# Mutations in a nanobody designed against an ArpU family regulator

The target was an ArpU family transcriptional regulator from Bacillales. Its site was largely helical, with hydrophobic side chains set among glutamines and charged residues.

Target sequence: MMALELDKGEQLELFPSASKEDIQEAKKRLNQYHKCQAVIAEFERRGLETLSIQQSAVYDQLKNRALDLSSAINLIIDVEVKEIIKYRYVEGNKHAVTVDHFAEMMDDRTVERKLQKGIESVAESLKIMTVK

Starting nanobody (VHH): QVQLAESGGGLVQPGGSLRLSCSASGGIFEIFAMGWYRQAPGKQRELVASIDFVIGDLTNYADSVKGRFTISRDNVEKRVYLEMNNLKPEDTAVYYCNALDVRSEYWGQGTQVTVSS

Folding the sequences together gives this model.
């Protein structure tokens, strides 16, 4: 008797909503995220009441942009994909360091594939958030 | 410290266009944002447009210039541009370049924009 193999454990997508351009934009924002958070953290460390009107305006814009991106990361369904994305872009580790870090658990190609899948998930989520 | 060099002001008829440029030089700390403010005689200095240097596309515009003015930046040269279209007499003012770092804000010496009917 042949055992039925569950193919992926992943949800089938009715339609991918992110274009190639959406994915490139998501990757750009992911690459900027760690620096963006560092600036936000420094303003918060100083105390928001100490900021000039102009610094406050920059803080608000950076904060709003970072919140959307962090939400998109949190919406990643696959736990391993999410952890790889967080290590790469939230903790600010370079690509090669990220691949090496996870290579103890999976091969390099699998890490690369999960990184790409995570970027695609973020791109889709950002697109949905900006439809308003 | 940080020095700002402005250019591009002048006299123009209503409905006309001008392009302002400003570059930042000197200073120890990274510039996080640059922008333009203006001051007409007898009025307070007001924001016209600003753009960030962290992400590079976070902009802020005064309501009175939205759709007519566009701010842009050059990351490498720490330079900001203001394209001003469909100019109105109400846009007449001295325009000041502004830059922000972690410690301070910096101002240019101003460039006159005059929209005469």
């Amino acid at each position: 008797m042949m055992a039925l193999e569950l193919d992926k454990g992943e949800q089938l997508e009715l339609f991918p909503s992110a274009s190639k351009e959406d994915i490139q934009e998501a990757k750009k924002r992911l690459n900027q995220y760690h620096k963006c958070q560092a600036v936000i953290a420094e303003f918060e460390r100083r105390g928001l009441e100490t900021l000039s009107i102009q610094q406050s305006a920059v803080y608000d814009q950076l904060k709003n942009r970072a919140l959307d991106l962090s939400s998109a990361i949190n919406l990643i369904i696959d736990v391993e994909v999410k952890e790889i994305i967080k290590y790469r872009y939230v903790e600010g580790n370079k690509h090669a360091v990220t691949v090496d870090h996870f290579a103890e658990m999976m091969d390099d190609r699998t890490v690369e594939r999960k990184l790409q899948k995570g970027i695609e998930s973020v791109a889709e989520s950002l697109k949905i958030m900006t439809v308003k | 410290q940080v020095q700002l060099a402005e250019s591009g002001g002048g006299l123009v008829q209503p409905g006309g266009s001008l392009r302002l440029s400003c570059s930042a030089s000197g200073g120890i700390f990274e510039i996080f944002a640059m922008g333009w403010y203006r001051q007409a005689p007898g009025k307070q200095r007001e924001l016209v447009a600003s753009i960030d240097f962290v992400i590079g596309d976070l902009t802020n515009y005064a309501d009175s210039v939205k759709g007519r003015f566009t701010i842009s930046r050059d990351n490498v040269e720490k330079r900001v541009y203001l394209e001003m279209n469909n100019l109105k007499p109400e846009d007449t003012a001295v325009y000041y370049c502004n830059a922000l770092d972690v410690r301070s804000e910096y101002w240019g010496q101003g460039t006159q924009v005059t929209v005469s009917s």

Residues were numbered sequentially along each chain, not by an antibody scheme. At the start, the binder's CDR1 loop met target Lys35 and Val39, CDR2 lay around target Leu62 and Arg65, and CDR3 reached target Glu42, Arg46, Gln54 and Gln55. All structures and binding effects described here were computed predictions, not measurements.

## Trial 1: I55Y + L58W

Introduced into the starting design, I55Y + L58W produced a loss in predicted binding. In CDR2, Ile55 and Leu58 had both rested against target Leu62 and Arg65. The aromatic replacements may have been too bulky, but the variant could not be placed reliably, so its contacts remained unknown.

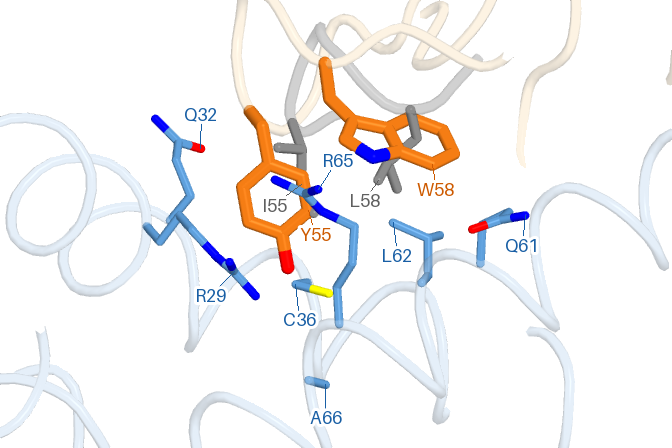
I55Y + L58W near target Gln32, Leu62 and Arg65, with old side chains gray, new ones orange and target residues blue. These views use one predicted model apiece and draw its polar contacts as dashes; the discussion ignores those that don't recur across predictions.

## Trial 2: I55V + L58M

I55V + L58M destabilized the modelled complex. Valine shortened binder residue 55, and methionine replaced the branched leucine beside target Gln61, Leu62 and Arg65 with a flexible chain. The pose was again uncertain, though the outcome suggested that hydrophobicity alone was insufficient at these positions.

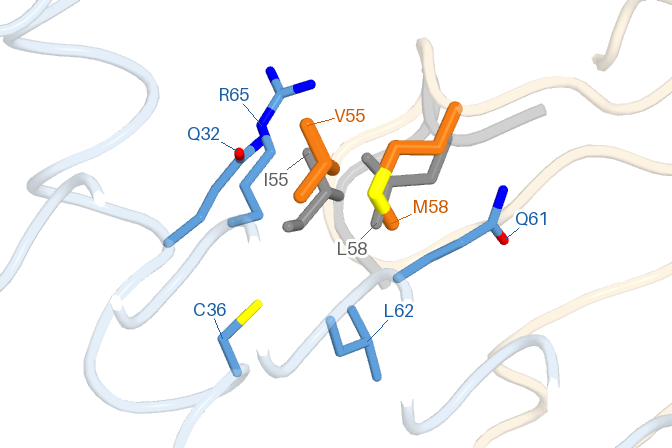
I55V + L58M with target Gln61, Leu62 and Arg65.

## Trial 3: I55L + E105D

Set against the starting design, I55L + E105D showed superior predicted binding and became the running best. Leu55 kept the backbone hydrogen bond to target Gln32 and the contacts with Leu62 and Arg65, while adding packing against Gln32 and Cys36. In CDR3, Asp105 only grazed the target, as glutamate had. Elsewhere, binder Val102 gained contact with target Phe43, and binder Thr59 lost its backbone bond to target Gln61. Leucine's shape plausibly fitted better, although neither mutation was tested alone.

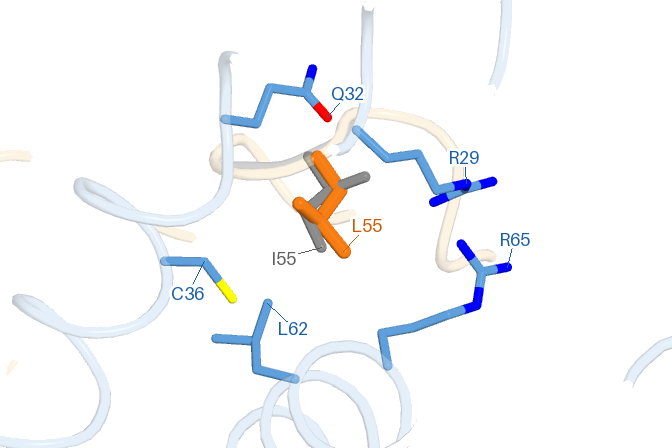
I55L with target Gln32, Cys36, Leu62 and Arg65.

## Trial 4: D52L + V54L

With D52L + V54L, the running best was far outperformed in predicted binding, and both mutations were carried forward. Asp52 had scarcely reached target Leu62, whereas Leu52 settled against it. Residue 54 retained target Leu62 and exchanged Cys36 for Lys35. Neighbouring Leu55 gained contacts with target Tyr33 and Ala66 and a backbone bond to Arg29. Together, the new leucines probably gave CDR2 a more complete nonpolar face over target Leu62.

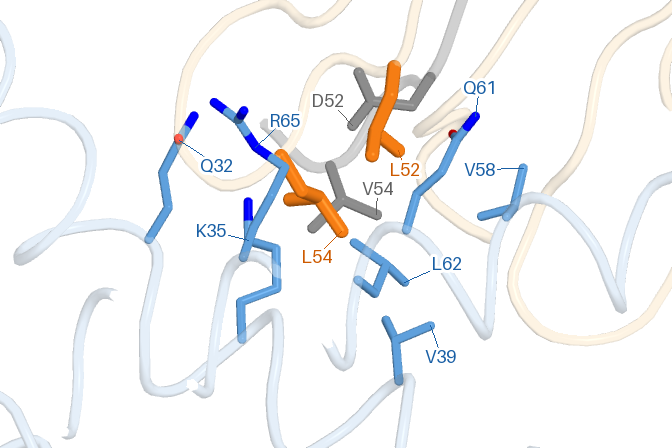
D52L + V54L with target Lys35, Val39, Val58 and Leu62.

## Trial 5: V102L + S104R

Introduced into the binder, V102L + S104R compromised predicted affinity. In CDR3, Val102 had lain against target Val39 and Glu42, with a backbone bond to Arg46. Leu102 preserved these and added Phe43, while Arg104 remained peripheral, like the serine it replaced. The contacts did not explain the loss.

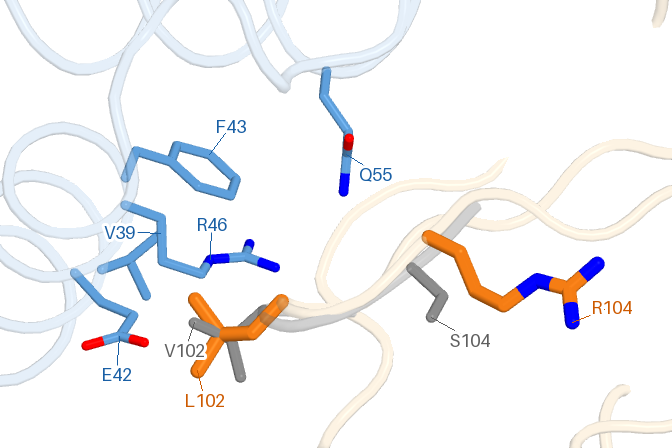
V102L + S104R with target Val39, Glu42, Phe43, Arg46 and Gln55.

## Trial 6: F53N + V102F

F53N + V102F left the binder's modelled hold far looser. In CDR2, Asn53 lacked the backbone bond that Phe53 had made to target Gln32. Phe102 traded target Val39 for Phe43, and both it and binder Arg103 lost their backbone bonds to target Arg46. Both loops were disturbed, so either mutation could have been responsible.

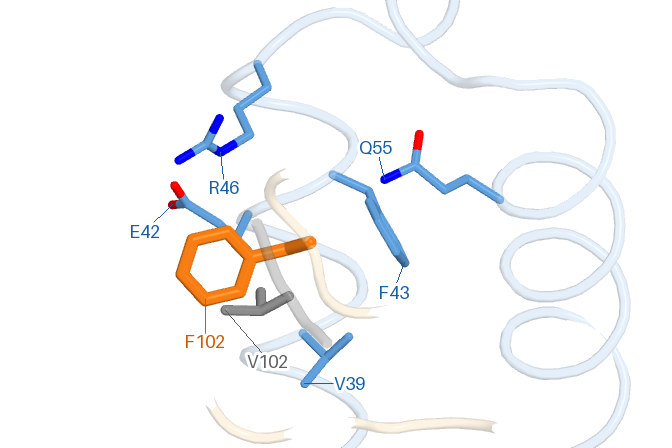
V102F with target Val39, Glu42, Phe43 and Arg46.

## Trial 7: G56L + D101Y

In the running best, G56L + D101Y produced a large loss in predicted binding. Gly56 had formed a backbone bond to target Gln32, while Asp101 had only brushed target Phe43 and Gln55. No dependable pose emerged. CDR2 may have needed glycine's small size or backbone freedom, but an effect of the tyrosine could not be excluded.

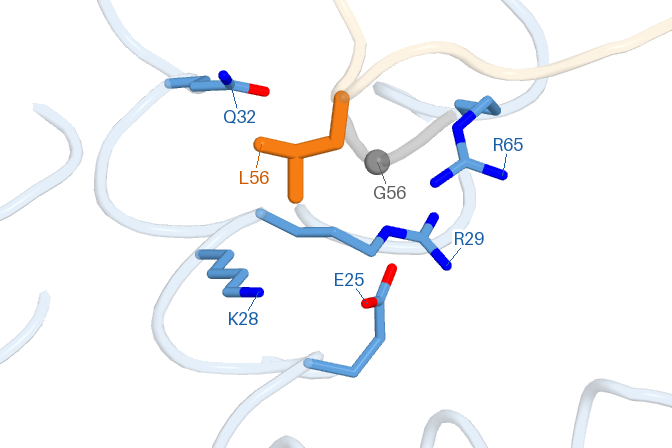
G56L with target Lys28, Arg29, Gln32 and Arg65.

## Trial 8: V102T + D105T

V102T + D105T left the computed stability of the complex essentially unchanged and was not retained. Thr102, similar to valine in shape, preserved the contacts with target Val39, Glu42 and Arg46. Thr105 replaced glancing contacts with a hydrogen bond to target Ser52 and packing against Gln54, without evident net benefit.

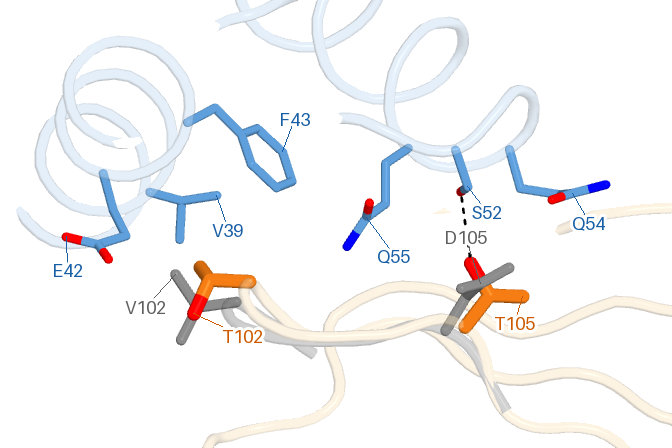
V102T + D105T with target Val39, Glu42, Ser52 and Gln54.

## Trial 9: L54I + G56P

Compared with the running best, L54I + G56P was far inferior in predicted binding. Residue 54 moved from target Lys35 and Leu62 to Gln32 and Arg65. Pro56 lost glycine's bond to target Gln32, instead meeting Glu25 and bonding to Arg65, while binder Leu55 parted from target Arg29 and Tyr33. Proline restricts the backbone and lacks an amide hydrogen, so it may have reshaped the loop, perhaps together with isoleucine.

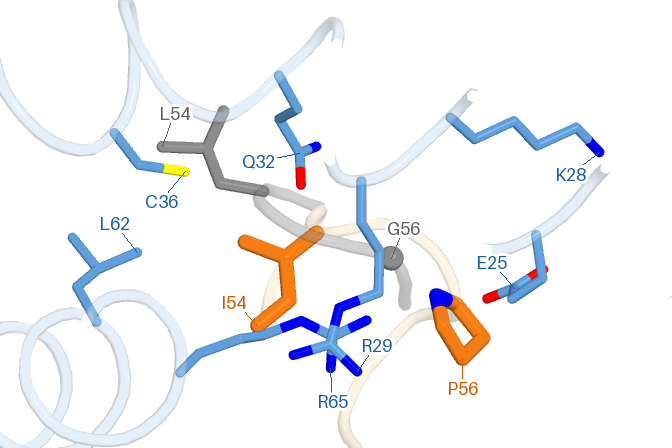
L54I + G56P with target Glu25, Gln32, Leu62 and Arg65.

## Trial 10: L52N + L55V

With L52N + L55V, the running best was roughly matched in predicted binding and stayed in place. Asn52 exchanged packing against target Leu62 for a hydrogen bond to Gln61. Val55 gave up much of leucine's reach, including target Arg29 and Gln32, but held Arg65 and touched Leu62. The new contacts may have offset those lost.

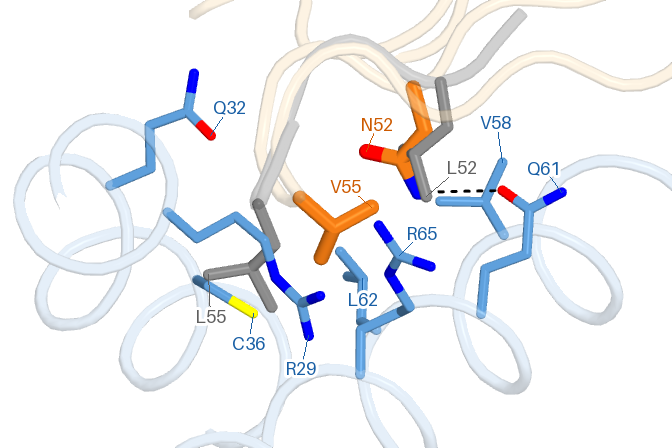
L52N + L55V with target Gln32, Gln61, Leu62 and Arg65.

## Trial 11: L52N + V102Q

L52N + V102Q gave a severely compromised predicted affinity. This time Asn52 made no bond to target Gln61, and Gln102 merely skimmed target Val39, Glu42, Phe43 and Arg46, losing valine's packing and backbone bond. The earlier tolerance of L52N pointed to the long, polar glutamine as the likelier cause, although residue 55 also differed between these variants.

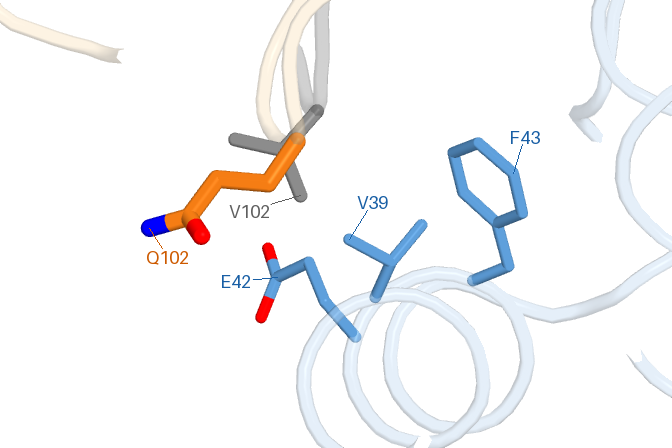
V102Q with target Val39, Glu42 and Phe43.

## Trial 12: L52S + L100F

L52S + L100F greatly loosened the predicted hold on the target. Leu52 had covered target Leu62, and Leu100 in CDR3 had nestled against target Gln54, Gln55 and Val58. Serine offered less nonpolar surface and phenylalanine may have crowded the helix, but the pose was too uncertain to support either explanation.

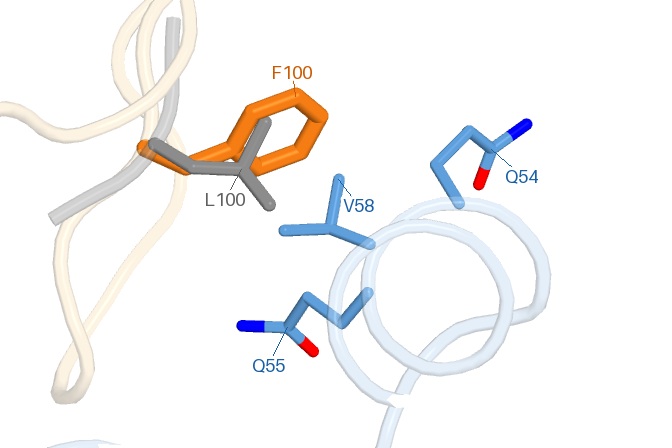
L100F with target Gln54, Gln55 and Val58.

## Trial 13: L55K + V102I

Introduced into the running best, L55K + V102I produced little net change in predicted binding and was not kept. Lys55 left leucine's position by target Arg29 and Arg65, possibly through charge repulsion, and lay against Asn31 while still bonding to Gln32. Ile102 contacted target Glu42 and Phe43, its backbone bonding to Gln55 instead of Arg46. The altered arrangement apparently served about as well.

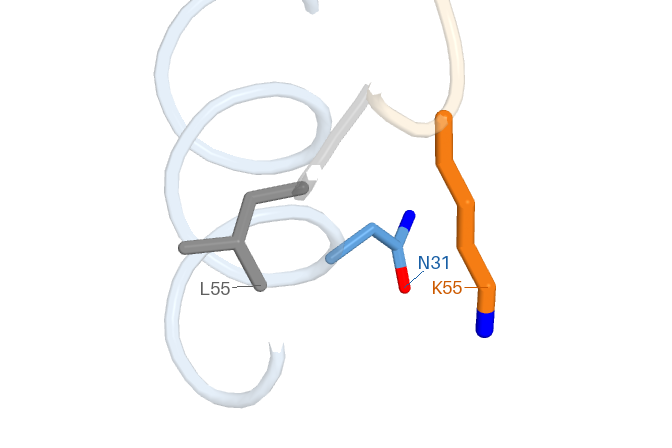
L55K beside target Asn31, with the old binder laid onto the new pose.

## Trial 14: E30G + F32I

E30G + F32I stabilized the modelled complex, and this CDR1 variant became the running best. Gly30 surrendered glutamate's salt bridge to target Lys35 and made no lasting contact. Ile32 occupied the same hydrophobic patch as Phe32, formed by target Val39, Phe43 and Val58, and binder Val102 gained a backbone bond to target Gln55. A freer loop or a better aliphatic fit might have helped, but the contacts did not settle this.

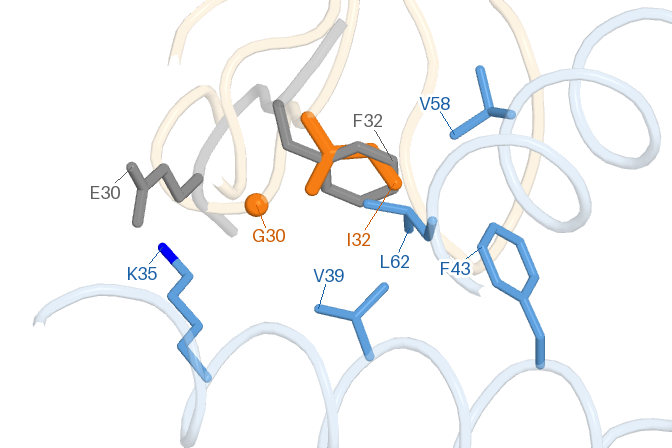
E30G + F32I with target Lys35, Val39, Phe43 and Val58.

## Trial 15: L55E + D101N

Set against the running best, L55E + D101N had inferior predicted binding. Asn101 preserved aspartate's backbone bond to target Gln55. Glu55 formed no salt bridge with target Arg29 or Arg65; it shifted to Asn31, keeping the Gln32 backbone bond but losing leucine's packing. Binder Gly56 also lost its bond to target Gln32. Because Lys55 had shifted similarly without a net penalty, lost packing seemed only a partial explanation.

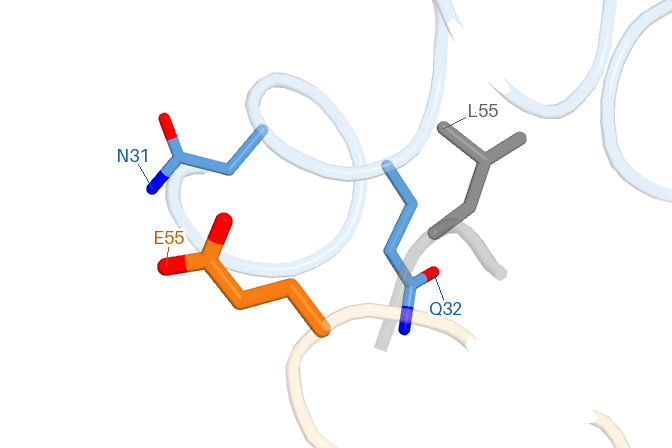
L55E beside target Asn31 and Gln32, with the old binder laid onto the new pose.

## E30G + F32I + D52L + V54L + I55L + E105D

The best design overall came from trial 14 and carried the mutations of trials 3 and 4. It had a confidently modelled interface and was predicted to bind far better than the starting design.

Final sequence: QVQLAESGGGLVQPGGSLRLSCSASGGIFGIIAMGWYRQAPGKQRELVASILFLLGDLTNYADSVKGRFTISRDNVEKRVYLEMNNLKPEDTAVYYCNALDVRSDYWGQGTQVTVSS

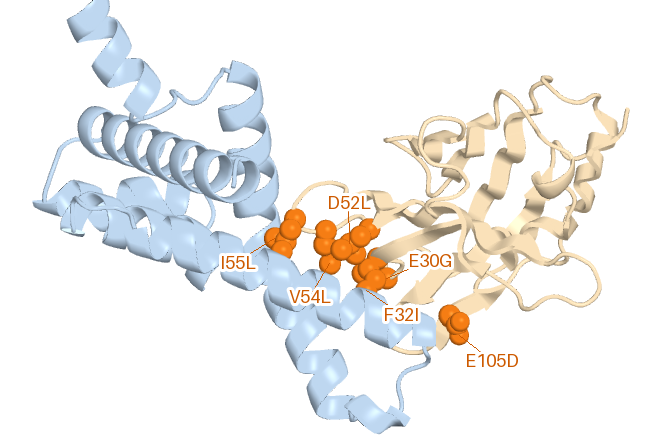
The final complex, with the target pale blue, the binder pale orange and side chains differing from the start as orange spheres.

The predictions favored an aliphatic CDR2 face: Leu52 and Leu54 over target Leu62, Leu55 among target Arg29, Gln32, Cys36 and Arg65, and Leu58 against target Gln61 and Arg65. Binder Phe53, Leu55 and Gly56 added backbone bonds to target Gln32. Positions 52 and 55 tolerated some alternatives to leucine, depending on the accompanying mutation.

Elsewhere, they favored Ile32, introduced with Gly30, on the target's Val39, Phe43 and Val58 patch, and Leu100 by target Gln54, which framework Tyr37 and Trp107 also contacted. Position 102 appeared to prefer a β-branched side chain (valine, threonine or isoleucine) beside target Glu42.

With the caution that all mutations were paired, the predictions argued against aromatics at binder positions 55, 58 and 100 to 102, leucine or glutamine at 102, glutamate at 55, and replacement of Phe53 or Gly56. Overall, they favored well-fitted nonpolar side chains and backbone hydrogen bonds over added bulk or charge pairing.